# Designing an antibody Fv against a bacterial ribonuclease P protein

Target, the protein component of bacterial ribonuclease P: MLPRSHRLNKKQDIEKVFRFGRSVYVGNLGLRLAPNKLPVSRFTVVVSLKVSKKAVERNRLKRRLREILRQEIMPAVKNGIDGLILTQKPLLELSFDELKQQTITLFKKARLI

Starting Fv: VH: QVQLQQSGGGSVKPGGSLKLSCSASGFTESGSYASWVRQTPEKRLEWVASMGFFGDTYYPDTVKGRFTISRDTVKNIVYLQMSSLRSEDTAMYYCVREYNGLLYWGQGTTVTVSS VL: DVLLTQTPLSLPVSLGEQASISCRSSQSPEIFLDFGFYEWYLQKPGQSPKLLIYKISNRFSGVPDRFSGSGSGTDFTLKISRVEAEDLGIYYCFQETNNTFTFGGGTKLEIK

Modelled complex:
Amino acid sequence: MLPRSHRLNKKQDIEKVFRFGRSVYVGNLGLRLAPNKLPVSRFTVVVSLKVSKKAVERNRLKRRLREILRQEIMPAVKNGIDGLILTQKPLLELSFDELKQQTITLFKKARLI
Amino acid sequence: QVQLQQSGGGSVKPGGSLKLSCSASGFTESGSYASWVRQTPEKRLEWVASMGFFGDTYYPDTVKGRFTISRDTVKNIVYLQMSSLRSEDTAMYYCVREYNGLLYWGQGTTVTVSS
Amino acid sequence: DVLLTQTPLSLPVSLGEQASISCRSSQSPEIFLDFGFYEWYLQKPGQSPKLLIYKISNRFSGVPDRFSGSGSGTDFTLKISRVEAEDLGIYYCFQETNNTFTFGGGTKLEIK
Repeated sequence: MLPRSHRLNKKQDIEKVFRFGRSVYVGNLGLRLAPNKLPVSRFTVVVSLKVSKKAVERNRLKRRLREILRQEIMPAVKNGIDGLILTQKPLLELSFDELKQQTITLFKKARLI
Repeated sequence: QVQLQQSGGGSVKPGGSLKLSCSASGFTESGSYASWVRQTPEKRLEWVASMGFFGDTYYPDTVKGRFTISRDTVKNIVYLQMSSLRSEDTAMYYCVREYNGLLYWGQGTTVTVSS
Repeated sequence: DVLLTQTPLSLPVSLGEQASISCRSSQSPEIFLDFGFYEWYLQKPGQSPKLLIYKISNRFSGVPDRFSGSGSGTDFTLKISRVEAEDLGIYYCFQETNNTFTFGGGTKLEIK
């Protein structure tokens, strides 16, 4: 679970990222990014109904991605960035290690780590 | 107050080049999203270039290789370098920049490409 | 390349009537998100375009509630429940796909 200061959760802030951000993709993961004016980076994980109609599956994917962010991304990530983690249905089939490696690759491609 | 001022338009023959400028005041930081949107005489809007926060650039196929967006972060100026101009590039060119979650549009600069 | 087809090209209405403008996309703008990156803009005479609706149905700040957006997939619609004189201008739909942008051809709203 990300610390509160690293959670992108206000509607207004999320919509700025949505409207003015840019996207980077690796396989079935995406990252939509915009600058913020904070000393930290903030993230939210987006899992839509297109990924799964079952809330338990969506919540499991969210928890796995948040844990990967906490373990692998947050210690090294550049600050001052708001990001949306975008997902597609095939991610439900990945092992934790496979999901972790795709997430790391995504953040490296975005030049955030 | 945020204000955008555009310059650099004019008339040129096919194959020619022009460089448009968009200066901004009231922005406190560089690295803002910037783009150029043109409006044809037929009133169609066409996106022609954008530059993201990290300096990444994007173009539609219609201008790729002919147009280049760039910026001077010290002077807070965004440029559009246009080369190999064609008659279909005739338009009003708008600079569009994001600041604090709002889009600001310049006043427009006319570019005319004709023999 | 994405194409946005707007209909109608010209829309004459009387004040107080409802207006409806359609936009069809040749492809969905964002496979990762259900709501895509669809927007509506209004350009009044002598002005630059201004945002009305984003994310299909969300009114931008200061936009009157007589404006509403709807749609799904590749089809989306802007409605004005009671047209006022200040609504005159050209309406554009807009889509982002993969960091590139497309506008529709425009619909000129004219008061009879």

The site spanned a target helix bearing Glu15, Lys16, Phe18, Arg19 and Phe20, along with strands and loops bearing Arg22, Tyr25, Leu33, Pro35 and Lys50. Below, HC and LC mark the binder's heavy and light chains, each numbered sequentially, and unmarked residues belong to the target. Every structure and binding verdict here came from computation, not experiment. Each design was built on the incumbent, the best so far, and compared with it.

## 1. HC Tyr58 and LC Phe32

The first design had phenylalanine in place of HC Tyr58, which grazed Arg22, and leucine in place of LC Phe32, which lay against Tyr25, Asn28 to Gly30 and Leu86 to Gln88. The predicted effect on binding was neutral, so the starting design stayed. HC Phe58 made no lasting contact, and LC Leu32 kept only Leu86 to Gln88, suggesting that the ring's wider reach was dispensable.

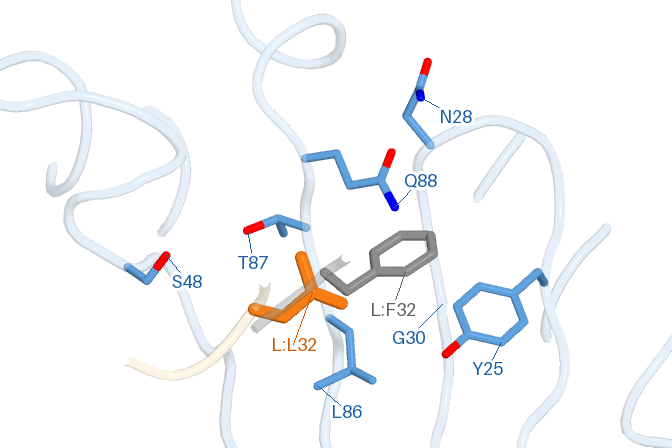
Leucine (orange) in place of LC Phe32 (gray), with target residues including Tyr25, Leu86 and Gln88 in blue. Here and below, any dashes link polar atoms that lie close in one sampled model; only those that persist from model to model count as bonds in the text.

## 2. HC Asp56 and HC Tyr58

Glycine went in place of HC Asp56, which rested on Arg22, and glutamate in place of HC Tyr58, which brushed the same arginine. After these mutations, predicted binding was far looser, and both were dropped. No reliable complex emerged. Stripping a side chain and an aromatic ring from beside Arg22 may have undermined CDR-H2, though neither mutation was tested alone.

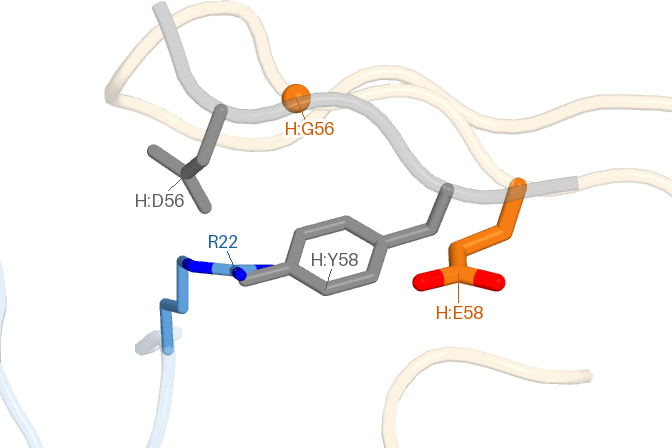
Glycine in place of HC Asp56 and glutamate in place of HC Tyr58, with Arg22.

## 3. HC Asn100 and LC Glu30

This design had tryptophan in place of HC Asn100, which lacked a persistent contact, and phenylalanine in place of LC Glu30, which hydrogen-bonded to Tyr25. With both made, binding was expected to be much poorer, and the incumbent stood. The Fv could not be placed with confidence, perhaps because one of the bulky rings crowded its loop.

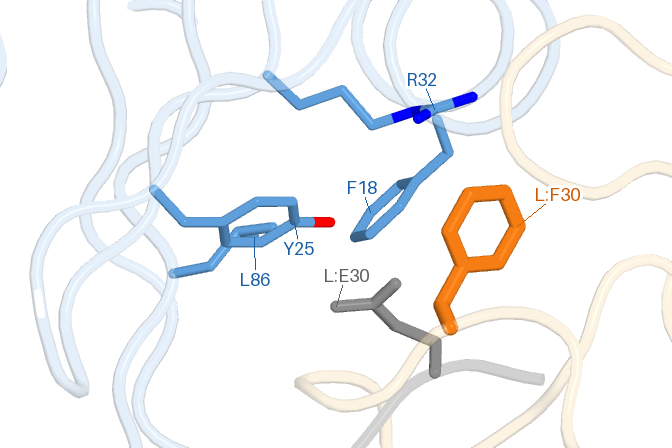
Phenylalanine in place of LC Glu30, with Phe18, Tyr25, Arg32 and Leu86.

## 4. HC Tyr58 and HC Glu98

Glutamine was put in place of HC Tyr58, at the fringe of Arg22, and histidine in place of HC Glu98, which leaned on Phe20. The pair was predicted to be highly detrimental and was discarded. The binding geometry was uncertain. Histidine may have fitted badly beside Phe20, or HC position 58 may have needed its ring, which design 1 kept and design 2 also lost.

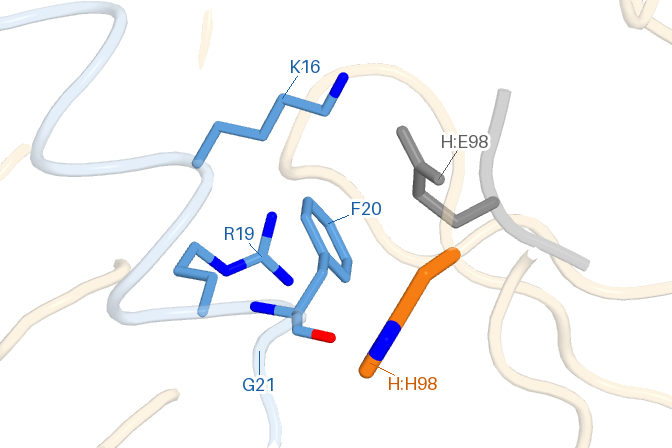
Histidine in place of HC Glu98, overlaid on the incumbent's pose with Lys16, Arg19 and Phe20.

## 5. LC Glu30 and LC Asp34

Methionine went in place of LC Glu30, the partner of Tyr25, and threonine in place of LC Asp34, which touched Lys50 and hydrogen-bonded to Ser48 and the Leu49 backbone. The modelled complex was about as tight as the incumbent, which was retained. All these hydrogen bonds vanished, and LC Thr34 merely skimmed Lys50. The bonds apparently contributed little, so losing the one to Tyr25 probably did not explain design 3.

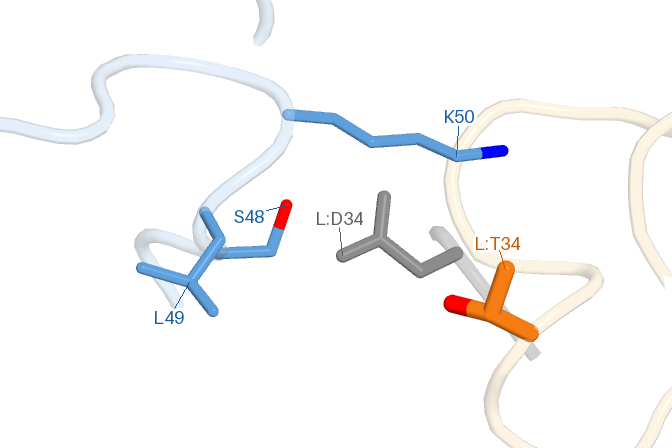
Threonine in place of LC Asp34, with Ser48, Leu49 and Lys50.

## 6. HC Phe54 and LC Phe35

Leucine was tried in place of HC Phe54, which nestled against Arg22, Leu33 and Ile81, and isoleucine in place of LC Phe35, which met Phe18. This sequence bound more loosely in the prediction and was set aside. LC Ile35 still reached Phe18, while HC Leu54 kept Arg22 but traded Leu33 and Ile81 for Pro35. Poorer filling of that hydrophobic patch was a plausible cause, although either lost ring could have mattered.

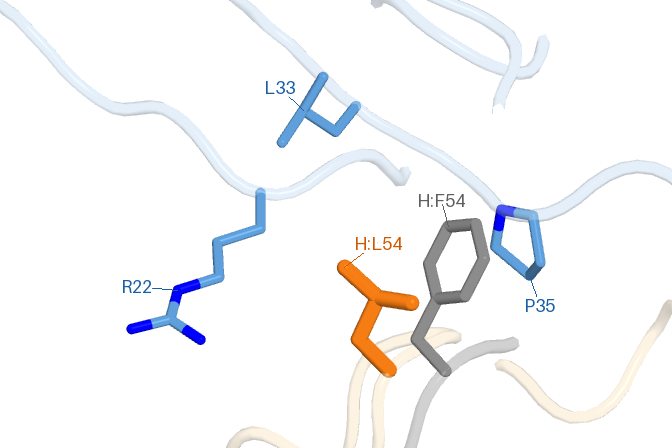
Leucine in place of HC Phe54, with Arg22, Leu33 and Pro35 and the incumbent overlaid on the new pose.

## 7. HC Asp56

Glutamate in place of HC Asp56, which rested on Arg22, was evaluated alone. The computed call was favorable, and this design became the incumbent. HC Glu56 also lay against Arg22, while LC Asp34 lost its hydrogen bond to Ser48. The longer acid may have suited the arginine better, but no new contact explained the gain.

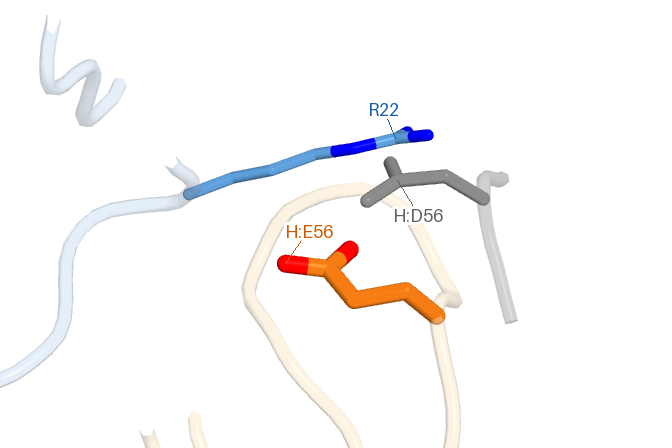
Glutamate in place of HC Asp56, with Arg22.

## 8. HC Glu29 and HC Tyr99

Isoleucine went in place of HC Glu29, then salt-bridged to Lys37, and phenylalanine in place of HC Tyr99, which had no regular target partner. Afterward, the Fv was predicted to bind far more loosely, and neither mutation was kept. Neither new side chain engaged the target, and the pose shifted. Removing an acid near a basic surface, or a hydroxyl that supported CDR-H3, could have been responsible.

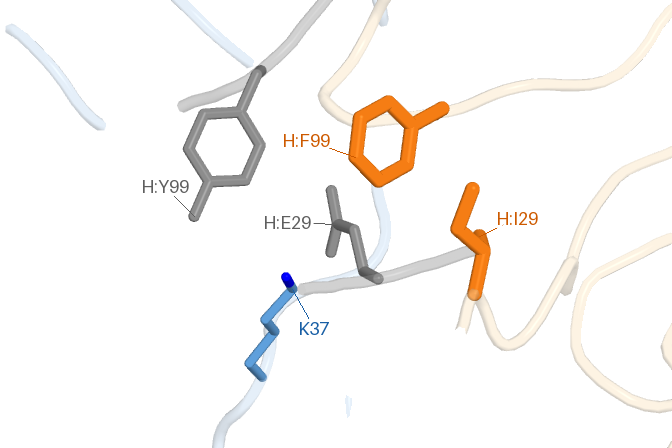
Isoleucine in place of HC Glu29 and phenylalanine in place of HC Tyr99, with Lys37.

## 9. HC Tyr33 and LC Phe37

This design had proline in place of HC Tyr33, which sat against Phe20, and tyrosine in place of LC Phe37, which covered Glu15, Phe18 and Arg19. With these changes, expected binding was much poorer, so the incumbent remained. No dependable pose was found. Proline may have distorted CDR-H1 while removing a ring from Phe20, or the added hydroxyl may have lacked room against the helix.

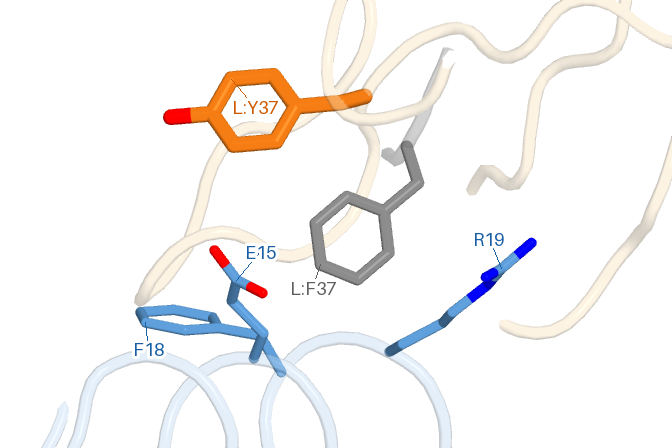
Tyrosine in place of LC Phe37, overlaid on the incumbent's pose with Glu15, Phe18 and Arg19.

## 10. HC Gly101 and LC Ile31

Tryptophan was put in place of HC Gly101, which lightly touched Arg19 and Phe20, and methionine in place of LC Ile31, by then without a consistent contact. The combination was computed to be strongly detrimental and was dropped. The complex could not be modelled reliably, possibly because tryptophan was too large for the gap between CDR-H3 and the helix.

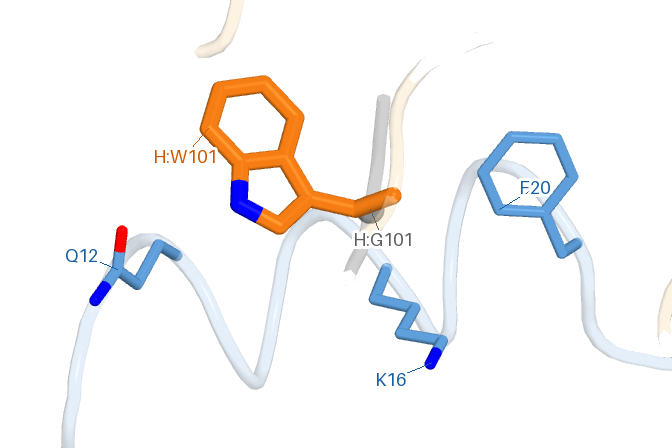
Tryptophan in place of HC Gly101, with Gln12, Lys16 and Phe20.

## 11. HC Gly101 and LC Ile31 again

Threonine went in place of both HC Gly101, close to Arg19 and Phe20, and the disengaged LC Ile31. The modelled complex was tighter than the incumbent, and both mutations were carried forward. HC Thr101 settled against Lys16 and made a backbone hydrogen bond to Arg19, which also gained a salt bridge from LC Glu96. LC Thr31 only brushed Lys50 and Gln88. A small side chain probably filled space that tryptophan overfilled, though neither threonine was tested separately.

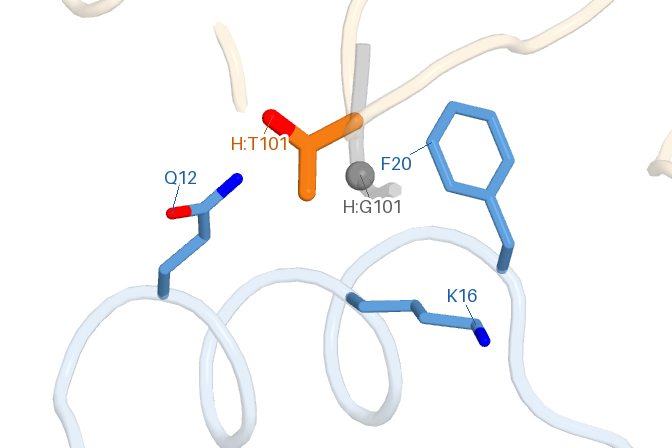
Threonine in place of HC Gly101, with Gln12, Lys16 and Phe20.

## 12. LC Glu39

The sole mutation was glutamine in place of LC Glu39, which formed a salt bridge with Arg19. This sequence was predicted to bind far more loosely and was rejected. It yielded no trustworthy pose. Because glutamine preserves glutamate's size and removes its charge, the pairing with Arg19 appeared central to the interface.

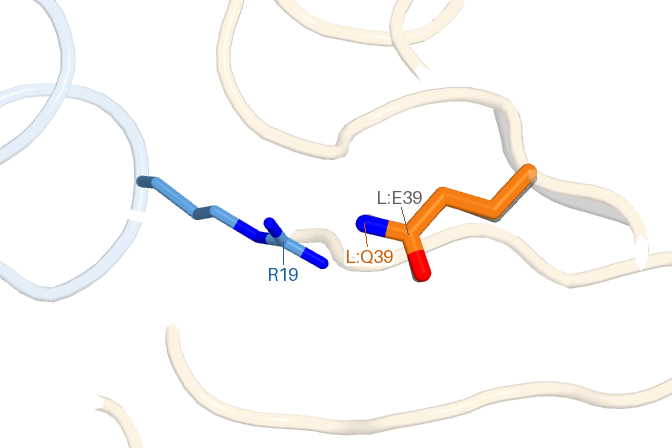
Glutamine in place of LC Glu39, overlaid on the incumbent's pose with Arg19.

## 13. HC Glu29 and LC Glu96

Aspartate went in place of HC Glu29, which touched Lys37, and leucine in place of LC Glu96, which lay against Arg19 and Phe20 and was salt-bridged to the arginine. The predicted effect was favorable, making this the new incumbent. LC Leu96 kept both neighbors without the bridge, and HC Asp29 let go of Lys37. With LC Glu39 already pairing with Arg19, a nonpolar residue may have better suited Phe20 and the arginine's stem. The Lys37 contact also looked expendable, making its loss an unlikely sole cause in design 8.

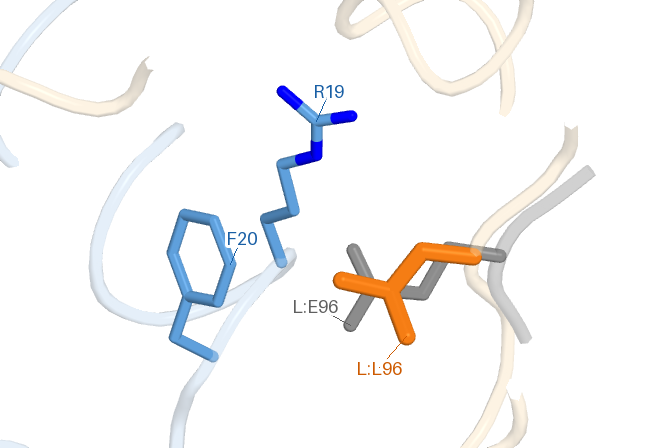
Leucine in place of LC Glu96, with Arg19 and Phe20.

## 14. HC Leu103 and LC Thr31

Aspartate was tried in place of HC Leu103, which pressed against Phe20, and glutamate in place of LC Thr31, now without a stable partner. After both mutations, computed binding was much weaker, and the incumbent was kept. The pose was left uncertain. Putting a charge against Phe20 was the likelier problem, although the glutamate may have contributed.

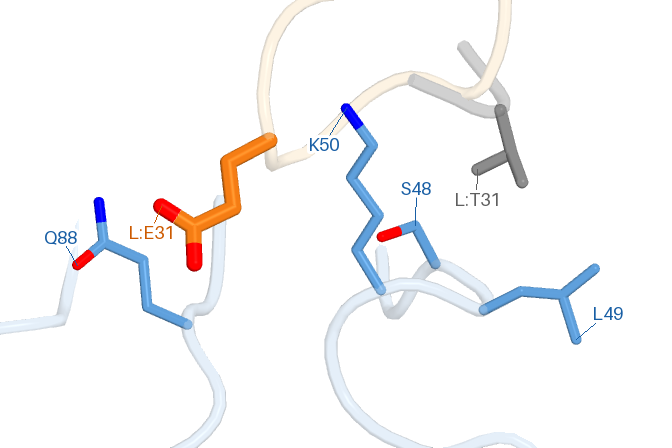
Glutamate in place of LC Thr31, overlaid on the incumbent's pose with Ser48, Lys50 and Gln88.

## 15. LC Leu33 and LC Phe94

Arginine went in place of LC Leu33, no longer in regular contact, and isoleucine in place of LC Phe94, a framework-adjacent CDR-L3 residue that grazed Arg19. With these made, binding was expected to be poorer, and neither was retained. LC Arg33 reached Tyr25, and LC Ile94 fell out of contact. LC Phe32 gained Tyr25 but left Val46, while LC Phe35 left Glu15. This rearrangement of CDR-L1, or the added positive charge near a basic target, may have outweighed the new contacts.

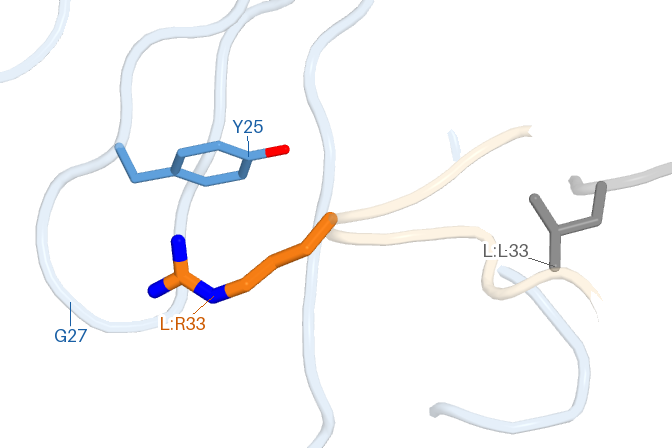
Arginine in place of LC Leu33, with Tyr25 and Gly27 and the incumbent overlaid on the new pose.

## 16. HC Phe53 and HC Glu56

This design had leucine in place of HC Phe53, which contacted Lys16, Phe20, Ala34 and Pro35, and asparagine in place of HC Glu56, beside Arg22. The pair was predicted to be neutral, leaving the incumbent unchanged. HC Leu53 kept the same neighbors, so a ring seemed unnecessary there. HC Asn56 lost Arg22, perhaps offset by new salt bridges from HC Asp29 to Lys16 and Lys37 and a backbone hydrogen bond from HC Asn100 to Gln12.

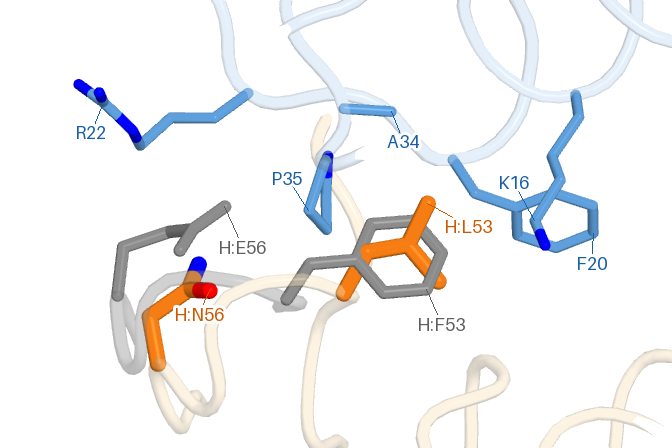
Leucine in place of HC Phe53 and asparagine in place of HC Glu56, with Lys16, Phe20, Arg22 and Pro35.

## 17. LC Ser28 and LC Phe37

Alanine was put in place of LC Ser28, which skimmed Lys50, and valine in place of LC Phe37, which lay across Phe18 and Arg19. The modelled complex was far less tight than the incumbent, and the design was dropped. Neither new residue held a contact, although HC Thr101 picked up Gln12. Valine was probably too short to reach the helix, the likelier loss given how little the serine had touched.

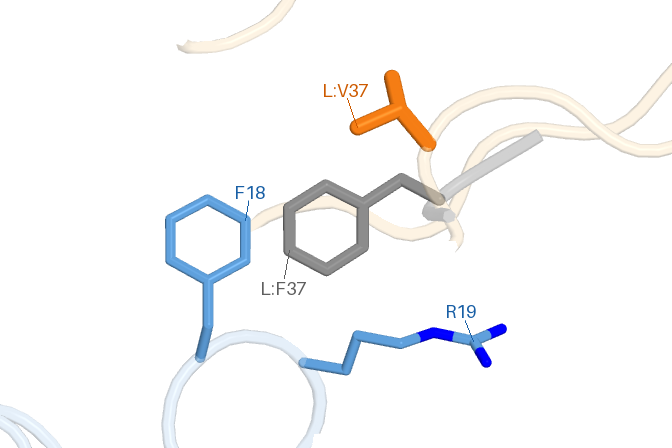
Valine in place of LC Phe37, with Phe18 and Arg19.

## 18. HC Tyr33 and HC Glu98

Glutamate went in place of HC Tyr33 and methionine in place of HC Glu98, both originally against Phe20. This sequence bound much more loosely in the prediction and was not kept. No credible pose emerged. Together with designs 4 and 9, this suggested that the fit around Phe20 was sensitive, without showing which position mattered more.

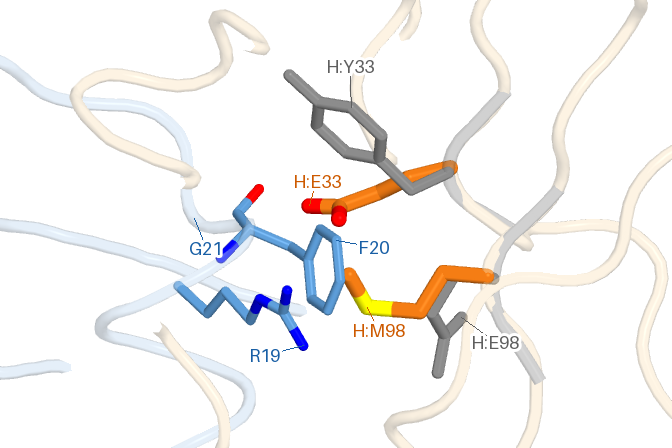
Glutamate in place of HC Tyr33 and methionine in place of HC Glu98, overlaid on the incumbent's pose with Arg19, Phe20 and Gly21.

## The best design and what the target favored

Design 13 was the best overall: VH: QVQLQQSGGGSVKPGGSLKLSCSASGFTDSGSYASWVRQTPEKRLEWVASMGFFGETYYPDTVKGRFTISRDTVKNIVYLQMSSLRSEDTAMYYCVREYNTLLYWGQGTTVTVSS VL: DVLLTQTPLSLPVSLGEQASISCRSSQSPETFLDFGFYEWYLQKPGQSPKLLIYKISNRFSGVPDRFSGSGSGTDFTLKISRVEAEDLGIYYCFQLTNNTFTFGGGTKLEIK

It carried HC Asp29, HC Glu56, HC Thr101, LC Thr31 and LC Leu96. It was predicted to bind far better than the starting Fv, with a confidently modelled interface.

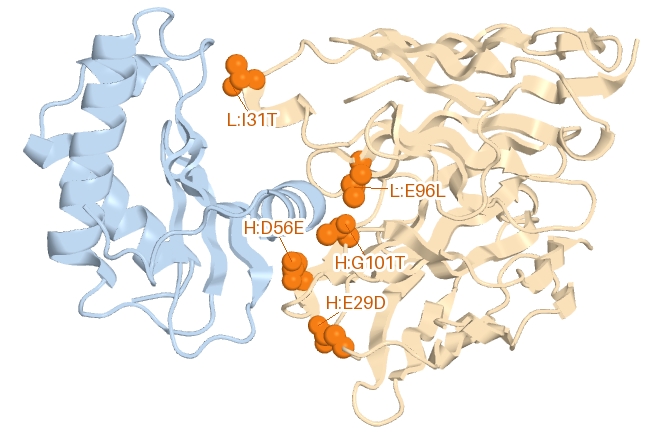
The final complex, with the target in pale blue, the binder in pale orange and the mutated side chains as orange spheres.

The predictions favored a close grip on the target helix. Arg19 called for an acid at LC position 39, supported by LC Phe37, which also met Phe18, and by the compact HC Thr101. Phe20 was enclosed by HC Tyr33, HC Phe53, HC Glu98, HC Leu103 and LC Leu96, while LC Lys55 paired with Glu15. Alongside the helix, HC Phe54 covered Leu33, Pro35 and Ile81, and glutamate outperformed aspartate at HC position 56, beside Arg22. Leucine appeared tolerable at HC position 53 and LC position 32, and the CDR-L1 hydrogen bonds from LC positions 30 and 34 appeared optional.

The clearest change to avoid was neutralizing LC Glu39. On the weaker evidence of paired mutations, the predictions also disfavored new acids against Phe20, bulky residues at HC positions 100 and 101, and replacing HC Glu98, LC Phe37 or the rings at HC positions 33, 54 and 58.